Designing a minibinder against a DUF3168 domain-containing protein from Comamonadaceae

An exposed methionine is the most distinctive feature of this site: a flexible, greasy side chain on a target helix, with more leucines close by and polar loops at the edges. The target is a DUF3168 domain-containing protein from Comamonadaceae, possibly one domain of a longer chain, and the binder is a small helical protein of 88 residues. The structures and the verdicts on binding below were all computed from models; none was measured.

Target sequence: MSLEADFTQLIMMLCPRITPDVADVGTQTPYVIWEQVGGTSLRFLDGTAADKRRAEIQFTVWHTTRGAANALMLQIEDLLCTSTATLQAQPLGGLGAGFDDADELKGAVMSFSIWGAR
Starting binder sequence: SNSSSSRSAEYIALLMEIFQEIQKIAAEIAEELKDSENIDFEEILKIVREKVYSKFPDVDLDDRMISLANAMIENNVQILVEELRARQ

Predicted starting complex, target first:
Amino acid sequence: MSLEADFTQLIMMLCPRITPDVADVGTQTPYVIWEQVGGTSLRFLDGTAADKRRAEIQFTVWHTTRGAANALMLQIEDLLCTSTATLQAQPLGGLGAGFDDADELKGAVMSFSIWGAR
Amino acid sequence: SNSSSSRSAEYIALLMEIFQEIQKIAAEIAEELKDSENIDFEEILKIVREKVYSKFPDVDLDDRMISLANAMIENNVQILVEELRARQ
């Protein structure tokens, strides 16, 4: 199972509304969006693929209040960073604010370097 | 290290059991209230909390586990309530 499937399975326990890139029209808060913003692929000297890679993933939590958005994002951080049995995640900086096209939603943004299954 | 990995696996396994119980309870409530005109978030939240914690009463939970379990319950109840209200 890929590292993307692994972190999705973990985060679904906190918020089942998790999708890559964009949410479906009409998705109610809270929801989580993720986007890969970088990463590293590993190859052996004979050109074969390693069984692991590193992805840099940005998560955005959309919620109704700043406090709720921040709390859910920090819970996601805590869950990802303590789930060492399946993947290894480290924050790239701290909690940031996301901007939403809708005036009523608050975004909490955090990026992670995640090592896991190719 | 090894001890940390073992505790992480047990921690996540317990969270997954709690999540599975929440999903079961949510399905039961959805069936009970499928024709209801009055959907009250606080009443449903109270019911789900009581049922979940009755299943896991003597687990030695640290503050982080309790916080994550409460977040799981609240977020999933919010989704259940929104889905029930959308059927109106």

The methionine is target Met13. In the starting model, binder helix 1 covered it with Leu15, Met16 and Phe19, while Ile12 reached target Leu10 and Ser83, and Ser8 hydrogen-bonded to the backbone of target Thr82 and Thr84. Binder helix 4 ran alongside. Its Leu68, Ala71 and Met72 lay against target Leu14, Gln75 and Met13, Ile79 sat on target Pro16 and Arg17, and Glu82 formed a salt bridge with Arg17. This design was the first reference.

1. When I12M, F19Q and A71I were introduced into the reference together, predicted binding declined sharply, and the reference stayed as it was. Ile12 had rested on target Leu10 and Ser83, Phe19 on target Met13, and Ala71 on target Gln75. The model gave no pose for the mutant firm enough to read new contacts from. Glutamine is a polar replacement for an aromatic ring beside a greasy methionine, which may have contributed, but the swaps came together and the blame cannot be divided.

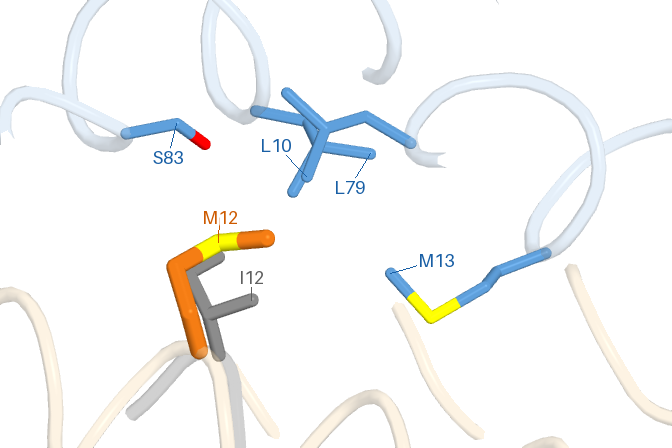
Close-up of I12M laid onto the earlier design's pose, old side chain gray and new one orange, with target Leu10, Met13, Leu79 and Ser83 in blue. Throughout, dashed lines are the polar contacts of just the one model drawn; a bond that most other predictions lack is treated as absent in the text.

2. A quick pass on M16Q, Q78N and I79M: the combination seemed to hurt predicted binding, and the reference was kept. Met16 had covered target Met13, and Ile79 had covered target Pro16 and Arg17. Gln78 had made only slight contact with target Pro30 and His63. No reliable pose came back, so the new contacts are unknown. A likely factor is the loss of a greasy side chain over Met13, though this mutant cannot separate that from the other swaps.

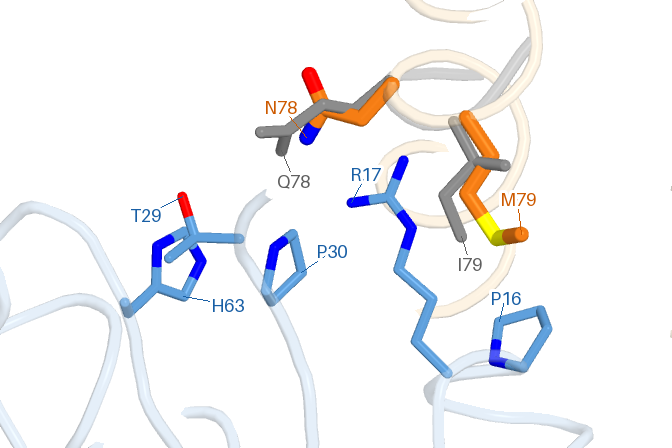
Close-up of I79M and Q78N laid onto the earlier design's pose, with target Pro16, Arg17, Thr29, Pro30 and His63 drawn.

3. The mutant with M16P was a comparable predicted hit to the reference, which was not replaced. Proline 16 still touched target Met13. Elsewhere, Ile12 exchanged its contact with target Leu10 for one with Thr82, and Ser8 lost its hydrogen bonds to the backbone of Thr82 and Thr84. Retained contact with Met13 may explain the tie. Proline is usually a poor residue inside a helix, so the result deserves caution.

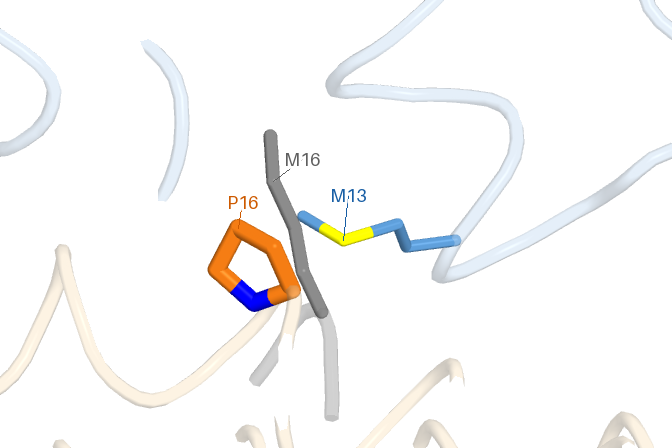
Close-up of M16P beside target Met13.

4. Carrying I79K, the mutant was probably a weaker binder than the reference, according to the prediction, and the swap was dropped. Ile79 sits on binder helix 4, where it had packed against target Pro16 and Arg17. The lysine gave no dependable pose. The likely reason is charge: lysine and Arg17 are both positive and would be expected to repel each other.

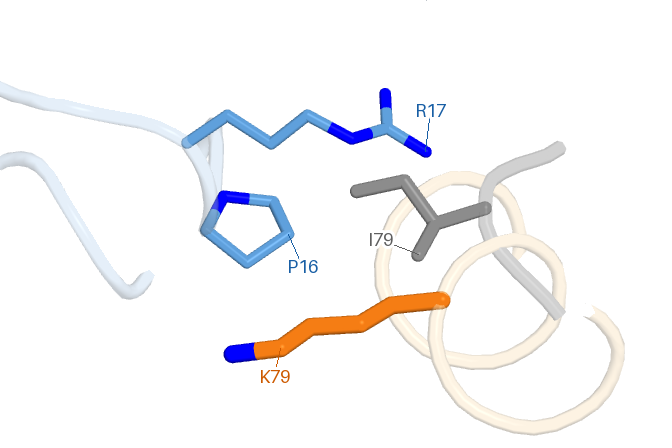
Close-up of I79K with target Pro16 and Arg17 drawn.

5. Should the binder carry F19L, its affinity for the target would be expected to fall; the reference stayed in place. Phe19, on helix 1, had lain against target Met13. Leucine is also greasy, but it is smaller and has no aromatic ring, so it probably covered the methionine less well. With no trustworthy pose for the mutant, that remains an inference.

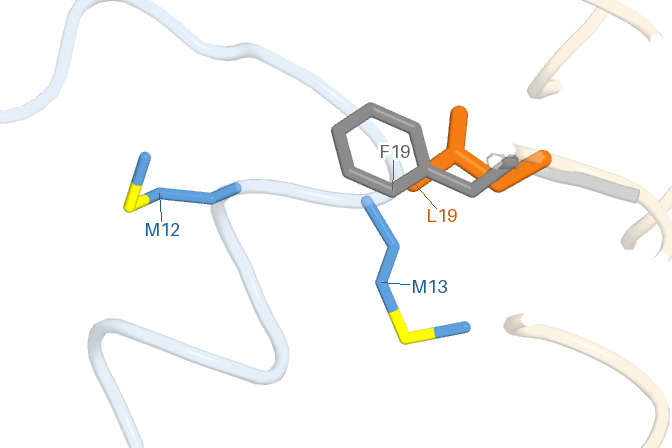
Close-up of F19L with target Met12 and Met13 drawn.

6. Basically, M16Y pushed predicted binding nowhere, and the reference did not change. Tyr16 packed against target Met13 just as Met16 had, and no other contact was recorded as shifting. An aromatic ring can rest on a methionine much as another methionine can, which probably accounts for the tie.

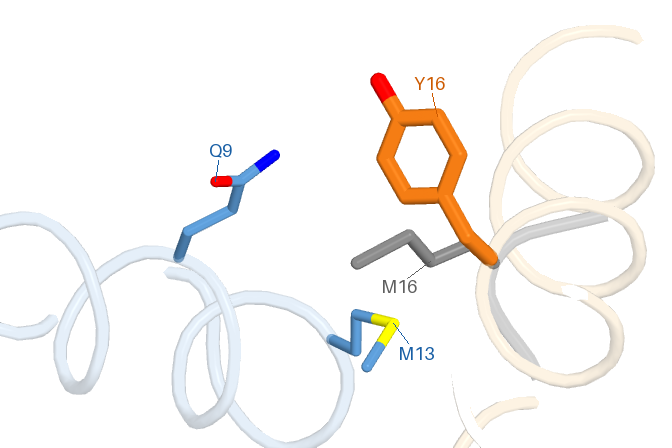
Close-up of M16Y with target Gln9 and Met13 drawn.

7. When E82Q was introduced into the reference, predicted binding improved by a large margin, and this mutant became the new reference. Glu82, on helix 4, had held target Arg17 through a salt bridge. Gln82 gave up the charge but hydrogen-bonded both to Arg17 and to the backbone of target Thr29, while Leu68 also came to rest on target Leu79. The added hold on the Thr29 loop plausibly outweighed the lost charge pairing.

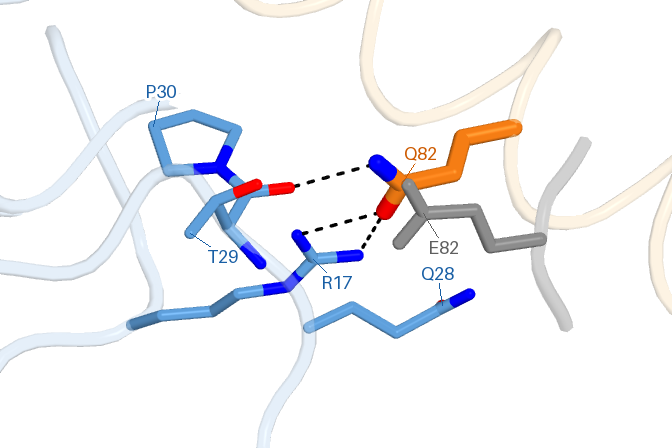
Close-up of E82Q with target Arg17, Gln28, Thr29 and Pro30 drawn.

8. A quick pass on I12F: the swap seemed to hurt predicted binding, so the E82Q design remained the reference. Ile12 had touched target Leu10 and Ser83, whereas Phe12 kept only Leu10. Ser8 lost its hydrogen bonds to the backbone of Thr82 and Thr84, and Leu68 lost target Gln75. Phenylalanine is larger than isoleucine, and the extra bulk may have disturbed the neighboring contacts.

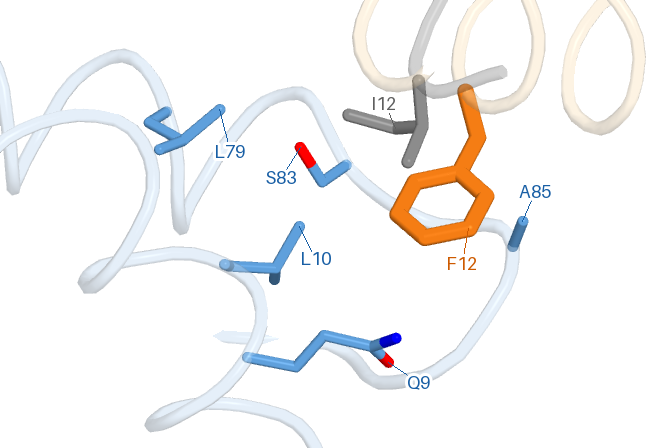
Close-up of I12F with target Gln9, Leu10, Leu79, Ser83 and Ala85 drawn.

9. The mutant with I79M was a weaker predicted hit than the reference, and it was not carried forward. Met79 kept the contacts Ile79 had made with target Pro16 and Arg17, and even added Cys15. The contacts therefore do not explain the decline. What can be said is that similar greasiness was not enough to make methionine equivalent to isoleucine here.

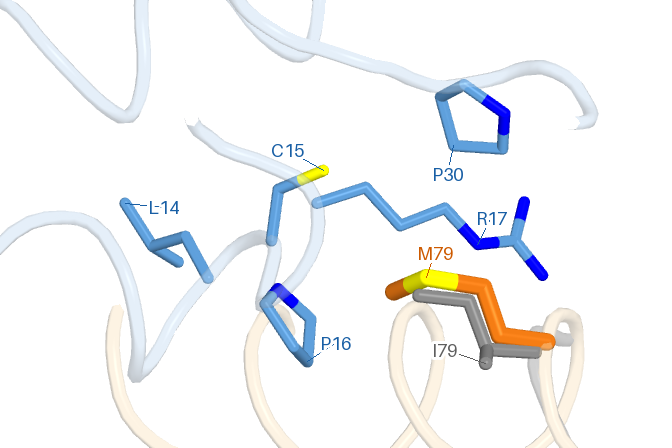
Close-up of I79M with target Leu14, Cys15, Pro16, Arg17 and Pro30 drawn.

10. Carrying L68V, the mutant was probably a weaker binder than the reference, as modelled, and the leucine was retained. Leu68, on helix 4, had packed against target Gln75, Asp78 and Leu79. Val68 made only slight contact with Asp78. Valine is shorter than leucine, so it probably failed to reach the rest of that surface.

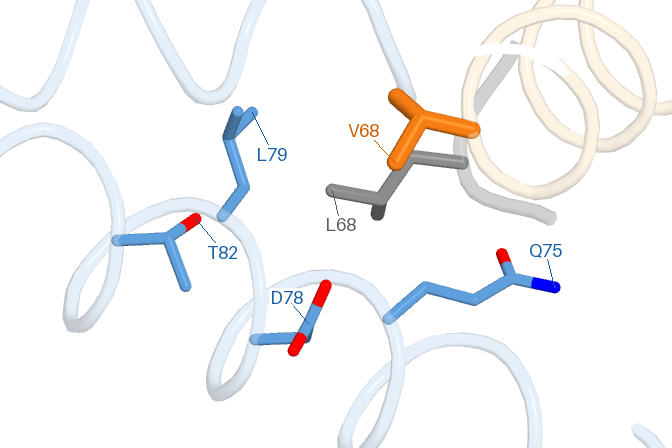
Close-up of L68V with target Gln75, Asp78, Leu79 and Thr82 drawn.

11. Should the binder carry L68S, I79V and Q82E together, its affinity would be expected to fall sharply; the reference stood. Ser68 only grazed target Leu14 and Gln75, and Val79 kept Pro16 but lost Arg17. Glu82 regained the salt bridge with Arg17 and touched Gln28, at the cost of the hydrogen bond to the Thr29 backbone. Ser8 also lost its hydrogen bonds to Thr82 and Thr84, although Arg64 gained a salt bridge with Asp78 and a hydrogen bond to Thr82. Smaller side chains at 68 and 79 probably left greasy surface uncovered, but the shares cannot be separated.

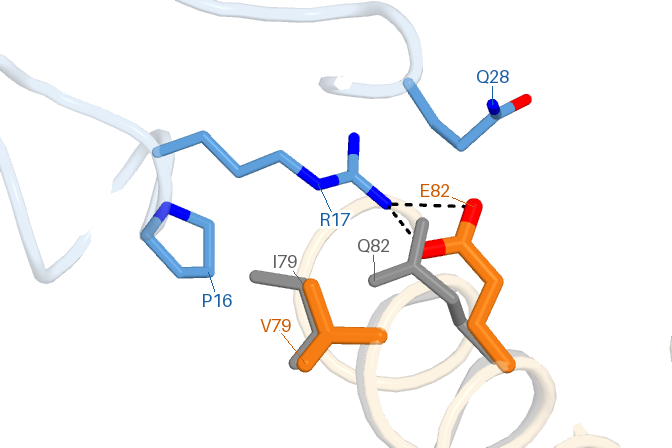
Close-up of Q82E and I79V, with the old binder laid onto the new pose and target Pro16, Arg17 and Gln28 drawn.

12. Basically, L15M, M16H and F19W together pushed predicted binding downward, and the reference was unchanged. All of the new side chains still packed against target Met13, but His16 no longer reached Gln9. Ile12 lost Leu10, and Leu68 lost Gln75 and Leu79, while Arg64 gained a hydrogen bond to Thr82. The loss of greasy contact around Met13 may matter more than the contacts kept on it. No single swap can be blamed.

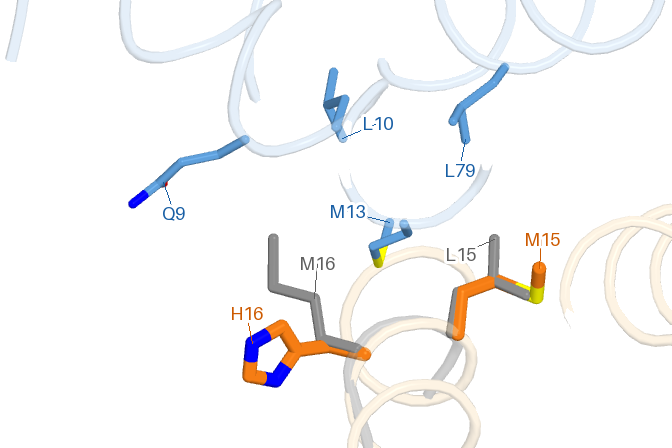
Close-up of M16H and L15M with target Gln9, Leu10, Met13 and Leu79 drawn.

13. When Y11I was introduced into the reference, predicted binding improved, and the mutant became the new reference. Tyr11, on helix 1, had made no steady contact with the target; Ile11 packed against target Thr82. Phe19 also gained Met12, while Ser8 lost a hydrogen bond to the backbone of Ala85. A compact, greasy side chain probably suits the spot beside Thr82 better than tyrosine did.

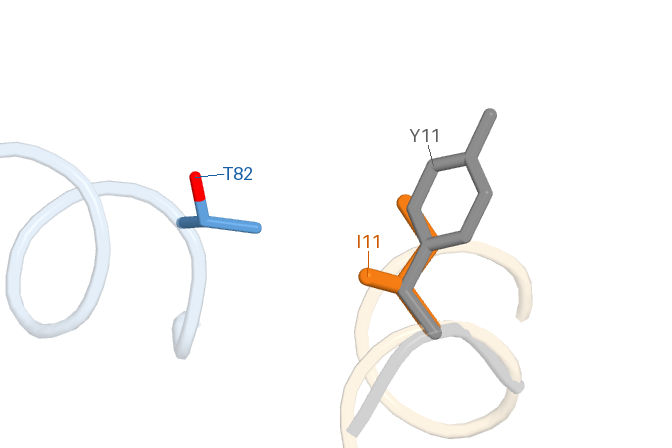
Close-up of Y11I with target Thr82 drawn.

14. A quick pass on S8G, R49K and Q78F: the set seemed to help predicted binding, and it was carried forward as the new reference. Gly8 gave up the serine's hydrogen bonds to Thr82 and Thr84 and only skimmed that loop. Phe78 packed firmly on target Pro30 and His63, which Gln78 had merely brushed. Residue 49 had no steady target contact before or after. Ser5 gained Thr84 and Gln82 gained Gln28, while Phe19 lost Met12, Leu68 lost Gln75, and Asn75 lost its hydrogen bond to the Leu14 backbone. The aromatic contact at 78 is a plausible source of the gain, but no mutant isolated it.

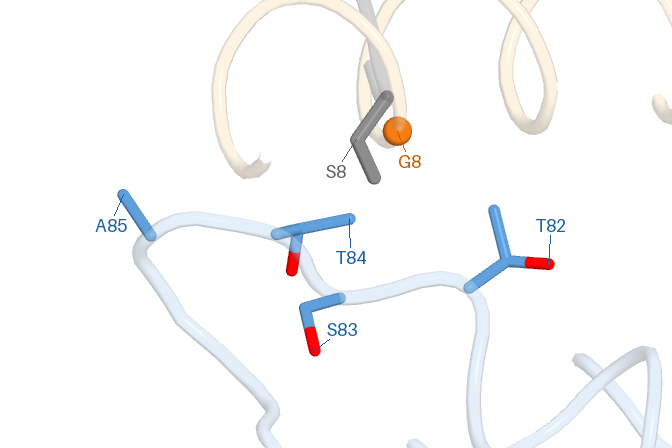
Close-up of S8G with target Thr82, Ser83, Thr84 and Ala85 drawn.

15. The mutant with I12F, tried again in this new setting, was a weaker predicted hit than the reference and was set aside. Ile12 had packed on target Leu10 and Thr82; Phe12 kept Leu10 but exchanged Thr82 for Ala85. Leu68 gained Thr82, while Ser5 lost Thr84. As before, the larger ring probably fitted this spot less well than isoleucine.

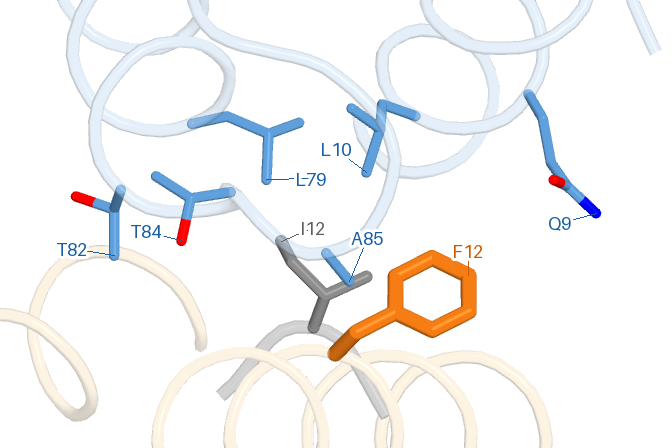
Close-up of I12F with target Gln9, Leu10, Leu79, Thr82, Thr84 and Ala85 drawn.

16. Carrying S5N, N38D and I44V, the mutant was probably no different a binder from the reference, on the model's evidence, so the reference was kept. Asn5 held target Thr84 and added Ala85, but Met16 lost Gln9. Residues 38 and 44 made no steady target contact in either version. The small gain and loss may have offset each other.

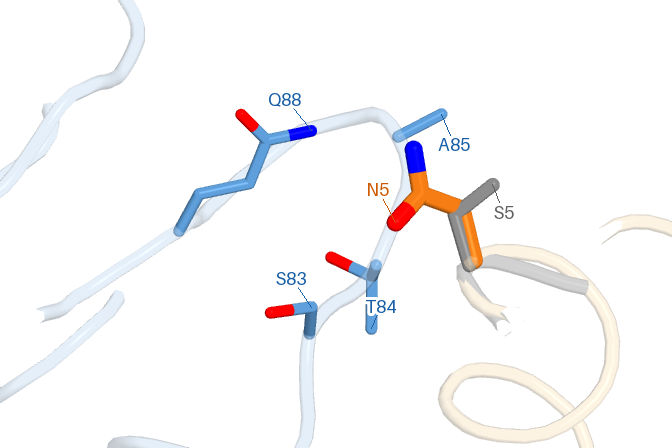
Close-up of S5N with target Ser83, Thr84, Ala85 and Gln88 drawn.

17. Should the binder carry L15F, its affinity would be expected to hold steady; the reference remained. Leu15 had only lightly met target Met13 and Leu79, while Phe15 packed on both. Arg64 gained a salt bridge with Asp78, and Leu68 gained Leu14 and Gln75. The contacts do not explain why these additions brought no predicted benefit.

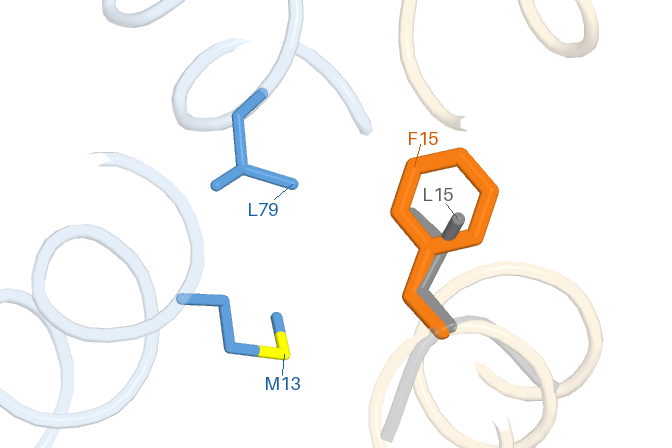
Close-up of L15F with target Met13 and Leu79 drawn.

18. Basically, L15Y pushed predicted binding downward, and the reference was retained. Tyr15 packed on target Met13 and Leu79, just as Phe15 had. This time, though, Ser5 lost Thr84, and Ile11 and Ile12 both lost Thr82, against gains by Ile12 on Ser83 and Leu68 on Leu14. Since phenylalanine had tied, tyrosine's polar hydroxyl is the likely source of trouble in this greasy spot.

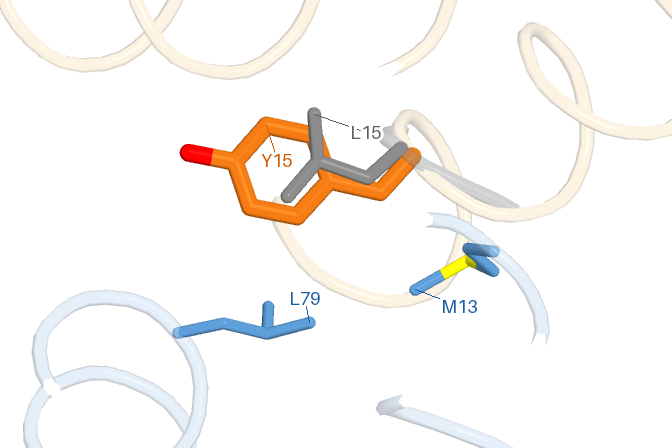
Close-up of L15Y with target Met13 and Leu79 drawn.

The best design overall was therefore the one reached with S8G, R49K and Q78F, on top of E82Q and Y11I. It was predicted to bind far better than the starting design, with a confidently modelled interface.

Final binder sequence: SNSSSSRGAEIIALLMEIFQEIQKIAAEIAEELKDSENIDFEEILKIVKEKVYSKFPDVDLDDRMISLANAMIENNVFILVQELRARQ

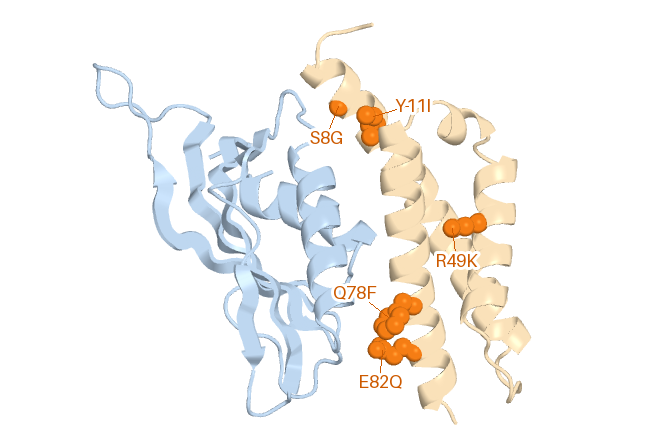
The whole final complex, target pale blue and binder pale orange, with the side chains that differ from the start shown as orange spheres.

What this target wants, as far as the predictions go, is a greasy center with a neutral, hydrogen-bonding edge. Around target Met13, they favored phenylalanine at binder position 19: leucine alone was worse, and glutamine and tryptophan appeared only in mutants that declined. Position 16 was more forgiving, since proline and tyrosine both tied with methionine, though a helix-breaking proline is a risky choice. At 15, leucine and phenylalanine were level and tyrosine was worse.

Toward Leu10 and Thr82, the predictions favored isoleucine at 12, where phenylalanine lost ground in both settings, and isoleucine rather than tyrosine at 11. On helix 4, leucine at 68 served better than the shorter valine. Isoleucine at 79 was the best choice tried over Pro16 and Arg17; methionine was worse, and lysine would set positive charge against positive charge. At 82, neutral glutamine was strongly favored over glutamate, reaching both Arg17 and the Thr29 backbone.

Phenylalanine at 78, over Pro30 and His63, looks promising, as does tolerance of glycine at 8, but those swaps arrived together and would need testing apart. The broad advice is to keep the center greasy and well filled, avoid positive charge beside Arg17, and not assume that more contacts mean better predicted binding.